Side-chain replacements in a minibinder against Streptomyces hydrophobic W protein

The target was hydrophobic W protein from Streptomyces, or possibly one domain of it. Its site consisted mainly of loops and strands, where small and hydrophobic residues lay alongside several positively charged ones.

Target sequence: MRIASLAAVAVTFATATLGFSAPQAHAGTLLEFRVKNMTTGKCLQWNGYDKPVSQVTCKKTMKQYWGKAGTMVQSMGTGLIGEGCLTAPKKHEGRAYGRVCSDQQRKYIGWAILSTAPNAKGVIGSASGGYLKVVKSGQVVVGKRVSGNRDLWKFIA

Starting minibinder, 93 residues: MLLLAEIVDELAQAVIFAIREGEEEAARNFIRLYGRPYAEQDSDSSKTPEEKVEILYNEVKKAVREKLKDDEEARDIIVQIINEEFEKFKASQ

In silico complex, binder last:
């Protein structure tokens, strides 16, 4: 059974009860969402603790679902072990990682996202500086704004 | 679109946390990262981008003053940072 409808869920689950705002594709904020790159059409994926996040073909798999907890972007694919955060690299233009939230300085796990309403589009800015983007190799990095839509993301259910 | 109140609360909390951890640059980044997209919204054509940012930053200062009634030093630092970032935004217009 789902425990929370409006807050970040420490344990993701396979429940019929979604947060009420999540099923409202035309209004409200998604409680759980995939993050789709506007250039590649691929979705941001959690690959485990202390591993780079990737972009892969969008699928409805828990590893591609994320949720916001304040400014943190937490993976729904971590299972029962703990909270996994989208984490900015310490070096400019480095890869974004998945890491334990409580082990990180706030600037590396803080993200500015104006809206996660269904199909909202925008940049994802790091409190440590820079923007989440895809580079030509297909890697997901954090750095300067780029032309095209490689630093633009769409939030989908 | 997030409501103004939700954006204000999220940004105020983020800036307070950043300043209390000695992370002034992170606080400034949060302020910039929320301000520019908010200013660029088309939802209120009766206001200029500068007017929109002013409303957002004034509301954040108000929230910070309320949340930090007992921490004058952190409160004053944050208010000063927001004022400085607003001046930078105005200069960039």

All structures and effects on binding described here were computed, and none was tested experimentally. Each round made one or two replacements in the parent, the best design up to that point, and compared the variant with it.

Round 1 combined E10R and E21V in the binder's first helix. E10 had formed a salt bridge with target K68, and E21 had grazed target R106. The variant was a far poorer predicted binder and was dropped. It could not be placed reliably on the target. Arginine may have repelled K68, and valine removed a negative charge near R106, so either could have been responsible.

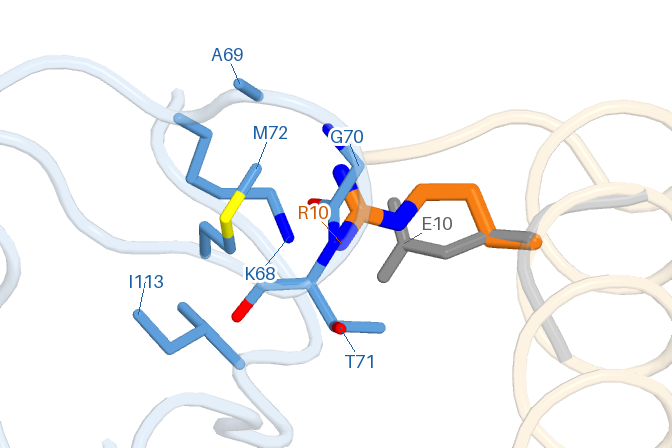
E10R laid onto the parent's pose, with the old side chain gray, the new one orange and target residues, including K68 and T71, blue. Only one of the repeated predictions is pictured each time, with dashes for its possible hydrogen bonds; the description keeps to bonds found in a majority of the models.

Round 2 made two loop replacements, L3N and E23D. L3 had no consistent target contact, whereas E23 had rested against target K107 and formed a salt bridge with it. The modelled interface improved, and this variant became the parent. N3 made no lasting contact, D23 only brushed K107, and the binder shifted. Losing a salt bridge hardly explained a gain, though the new placement may have fitted better overall.

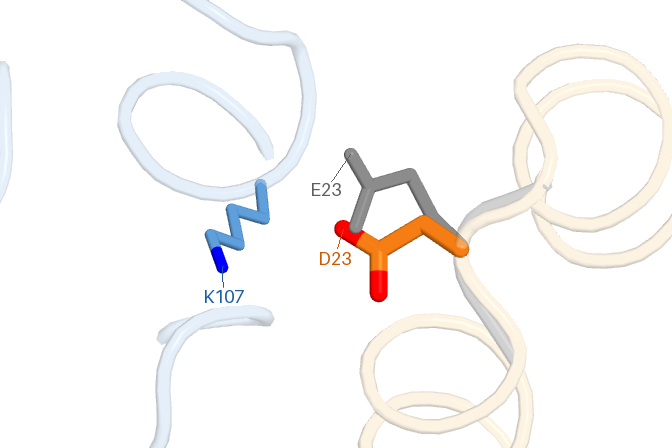
E23D beside target K107, with the old binder laid onto the new pose.

Round 3 tried E21L, at a glutamate that now lay against target R106. This was expected to reduce affinity greatly, and the parent stayed. No dependable binding arrangement emerged. Leucine cannot complement arginine's charge, which suggested that an acidic side chain mattered here.

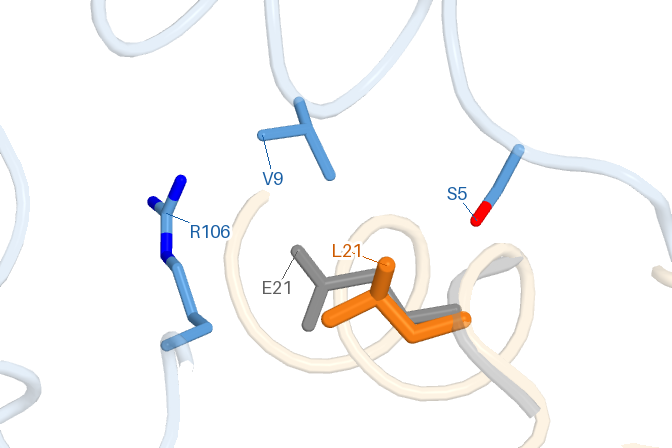
E21L laid onto the parent's pose, near target S5, V9 and R106.

In round 4, D71W replaced a loop aspartate that had no regular contact with the target. The modelled interface deteriorated sharply, so D71 remained. Tryptophan found no steady partner either, but the binder moved, and its I7 and Q41 lost their packing against target L114. The harm therefore appeared to be indirect.

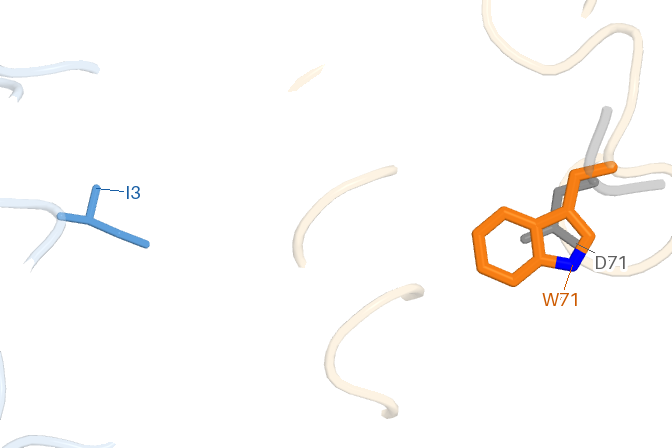
D71W shown with target I3.

Round 5 paired I7M in the first helix with F30Y in the second. I7 had packed against target L114, and F30 against target T71, G110 and A127. The result was a poorer predicted binder and was set aside. Y30 kept the same neighbours, but M7 scarcely reached L114. In a shifted pose, binder M1 and L2 gained backbone hydrogen bonds to target S115 and L114, while binder L2, Y34 and Q41 stopped packing against L114. The new bonds perhaps failed to make up for uncovering that leucine.

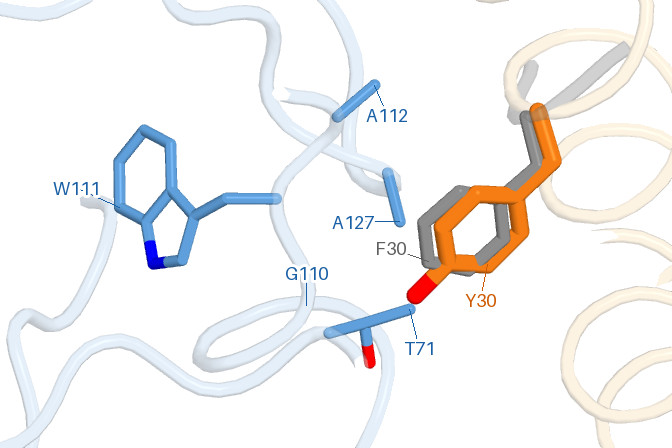
F30Y among target T71, G110, W111, A112 and A127.

Round 6 shortened two acids through E10D and E21D. E10 had paired with target K68 and touched target T71, while E21 had leaned on target R106. Predicted binding was essentially unchanged, and the parent was retained. D10 kept the salt bridge without the T71 contact, and D21 formed a salt bridge with R106. Charge seemed to matter more than length at these positions.

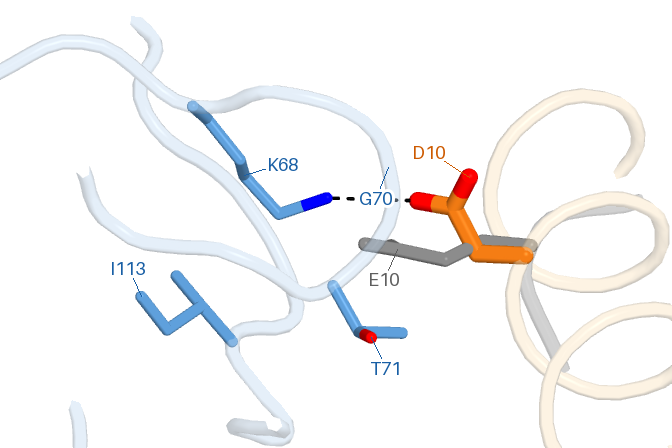
E10D near target K68, G70, T71 and I113.

Round 7 introduced R20K, at a first-helix position with no persistent target contact. The modelled interface neither improved nor deteriorated, so R20 stayed. Lysine also made no steady contact, and preserving the charge probably left little to disturb.

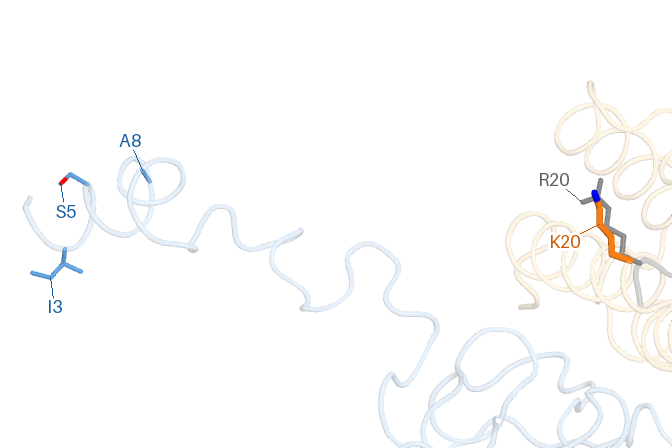
R20K shown with target I3, S5 and A8.

Round 8 reversed a charge in the second helix with R36E. The arginine had made no stable contact with the target. The replacement was expected to enhance affinity and was carried forward. E36 lightly touched target Y131, the pose shifted, and binder E25 gained a salt bridge with target K107. A more negative helix plausibly suited a site bearing several positive charges.

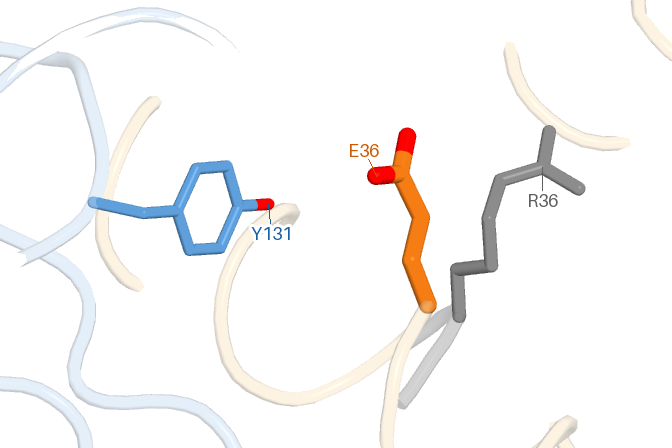
R36E beside target Y131.

Round 9 combined I7H and L33W. I7 had contacted target L114, and L33 had sat against target A112, G125, S126 and Y131. Predicted binding fell steeply, and neither replacement was kept. The variant had no convincing bound position. Tryptophan may have been too bulky so close to the target backbone, or histidine too polar for L114, but the two effects could not be separated.

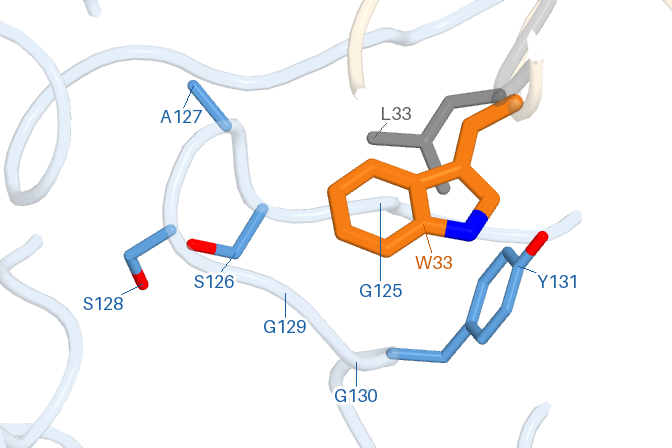
L33W beside the target stretch from G125 to Y131.

Round 10 brought together E6A and P37Q. E6 had skimmed target T29, and P37, in the second helix, had packed against target L114 and V123. The modelled interface improved greatly, making this the new parent. A6 had no lasting contact. Q37 kept both of proline's partners, reached target A112 and hydrogen-bonded to its backbone. Elsewhere, binder R32 gained a hydrogen bond to target Y131 and binder E10 met target G70, although binder Q41 lost its packing on L114. Glutamine can donate hydrogen bonds and fits a helix better than proline, making it the likelier cause, but neither replacement was tested alone.

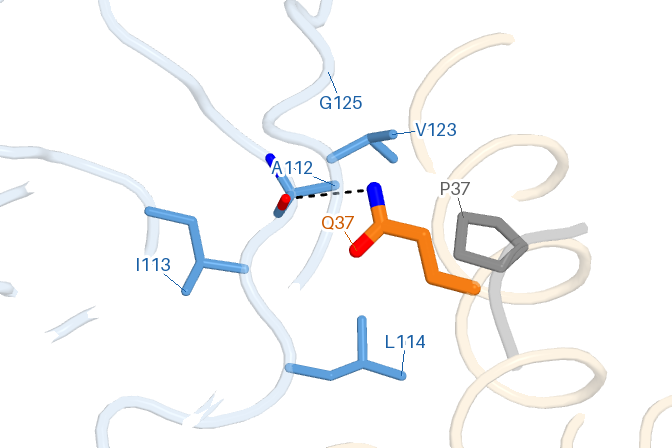
P37Q among target A112, I113, L114, V123 and G125.

In round 11, I7A replaced the isoleucine lying against target L114. This gave a much poorer predicted binder, and I7 was retained. Alanine hardly reached L114, and the binder shifted. Some contacts appeared, including a hydrogen bond from binder Q37 to the L114 backbone, but binder E10 lost target G70 and T71, and binder L33 lost target S126. Isoleucine's bulk probably helped hold the binder in position.

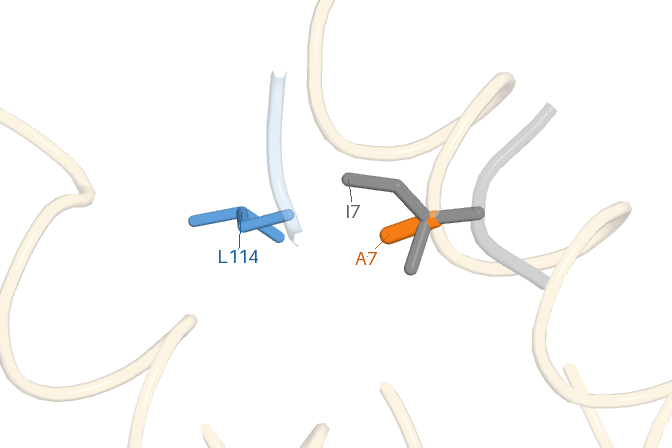
I7A beside target L114.

Round 12 tested L2Y, at a loop residue that also rested on target L114. The modelled interface deteriorated, leaving the parent in place. Y2 contacted target L114 and S115, and binder N3 hydrogen-bonded to target H26. However, binder E10 and Q37 lost their packing against target G70 and A112, respectively. Gains at the edge may have come at the cost of the central fit.

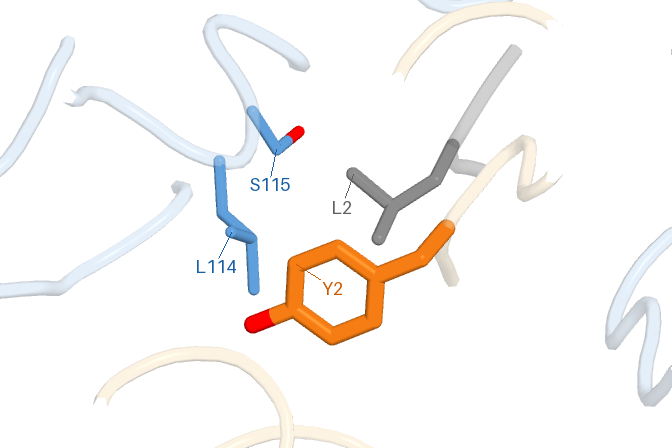
L2Y near target L114 and S115.

Round 13 made F30Q, replacing the ring that lay across target T71, G110 and A127. Expected affinity stayed about level, and F30 was kept. Of those partners, Q30 held only A127, and binder L33 lost target S126. Despite its contacts, the aromatic ring was apparently not essential.

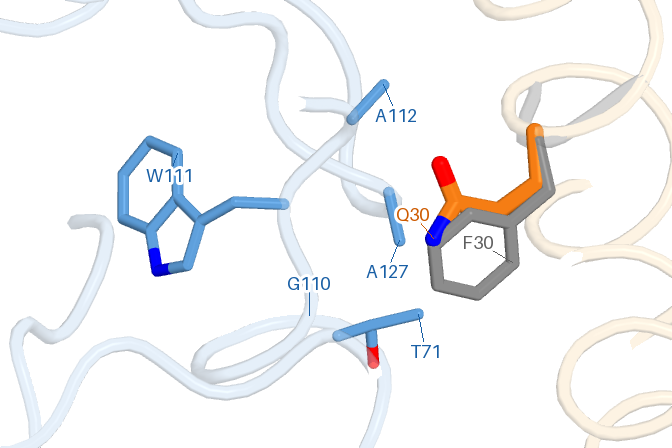
F30Q among target T71, G110, W111, A112 and A127.

Round 14 placed N29Y in the second helix. N29 had packed against target A127 and hydrogen-bonded to its backbone. A large reduction in affinity was predicted, and the variant was discarded. Tyrosine touched target K107 and A127 but lacked the hydrogen bond. Binder R32 also lost its bond to target Y131, while binder Q37 reached Y131 and binder E40 formed a salt bridge with target R145. These additions seemingly could not replace well-placed hydrogen bonds.

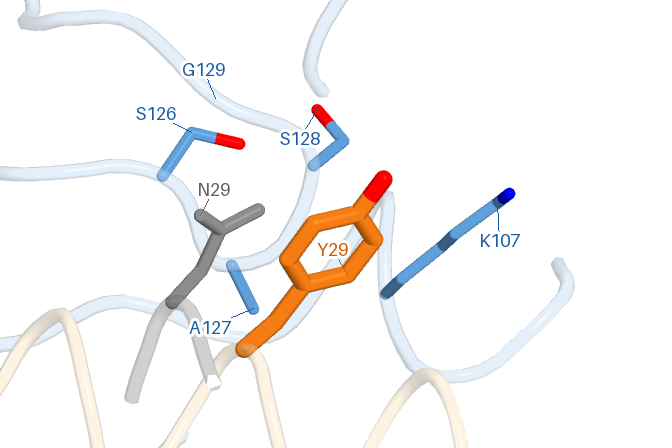
N29Y near target K107 and the stretch from S126 to G129.

Round 15 combined L2A and Y34A. Both original residues had contacted target L114, and Y34 had also covered target A112. The variant was a far poorer predicted binder, so the parent stood. No trustworthy pose was found. Removing two large side chains probably stripped too much hydrophobic packing, though the share of each was unknown.

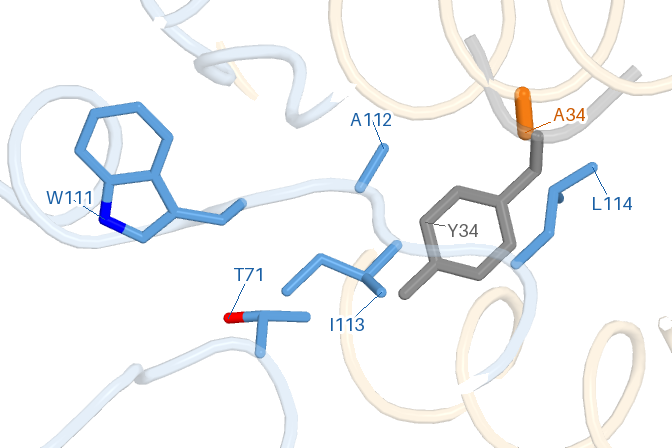
Y34A near target T71, W111, A112, I113 and L114.

Round 16 paired L33K with Q41V. L33 had nestled against target A112, G125, S126 and Y131, while Q41 had only grazed target L114, K121 and G122. The modelled interface deteriorated severely, and both replacements were dropped. K33 kept leucine's partners, added target G129 and hydrogen-bonded to the backbone of target G130, and V41 packed against L114. Meanwhile, binder R32 lost its bond to Y131, and binder Y34 and Q37 lost their packing against L114 and A112, respectively. Partly burying a charge may have been costly, although Q41V could also have contributed.

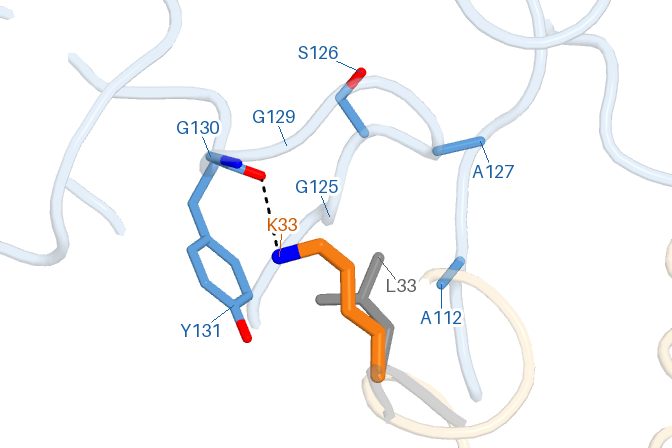
L33K among target residues including A112, G125, G130 and Y131.

Round 17 joined D23Y and F30T. D23 had brushed target K107, and F30 had covered target T71, G110 and A127. The pair was expected to reduce affinity substantially and was not adopted. Y23 lay against target R106, while T30 made only faint contact with A127. Binder Q41 regained target L114, and binder E10 lost target G70. Since glutamine had been tolerated at position 30, losing the ring was an insufficient explanation. Threonine's short, branched shape, which suits helices poorly, or the loss of an acid near K107 may have mattered.

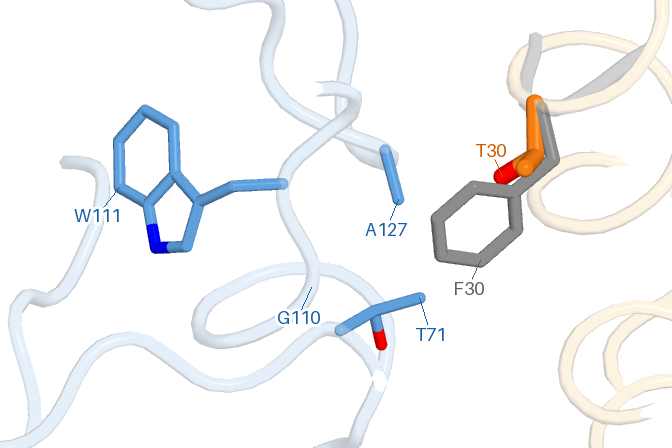
F30T near target T71, G110, W111 and A127.

The best design was the one from round 10, a far better predicted binder than the start, with a confidently modelled interface. It carried L3N, E6A, E23D, R36E and P37Q.

Final sequence: MLNLAAIVDELAQAVIFAIREGDEEAARNFIRLYGEQYAEQDSDSSKTPEEKVEILYNEVKKAVREKLKDDEEARDIIVQIINEEFEKFKASQ

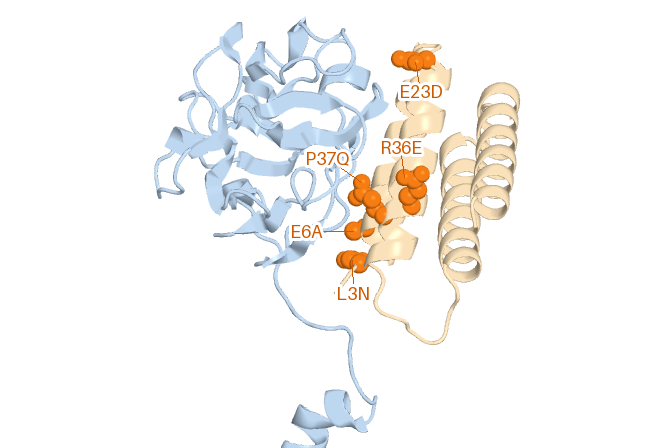
The whole final complex, with the target pale blue, the binder pale orange and side chains that differ from the start as orange spheres.

Overall, the predictions favored a binder that surrounded target L114 with sizeable hydrophobic side chains, supplied by L2, I7, Y34 and Y38, and laid a leucine at position 33 against target A112, G125, S126 and Y131. They favored amides at binder positions 29 and 37, bonded to the target backbone at A127 and A112, with binder R32 and E36 hydrogen-bonding to target Y131. Acids of either length suited binder positions 10 and 21, near target K68 and R106, and position 30 accepted phenylalanine or glutamine.

The predictions argued against shrinking binder I7, putting leucine at position 21, tyrosine at 2 or 29, or tryptophan at 71. Less certainly, because the evidence came from paired replacements, they also disfavored a positive charge at position 10, a bulky or charged residue at 33, and alanines at 2 and 34. New contacts tended to help little when they displaced the existing packing and hydrogen bonds.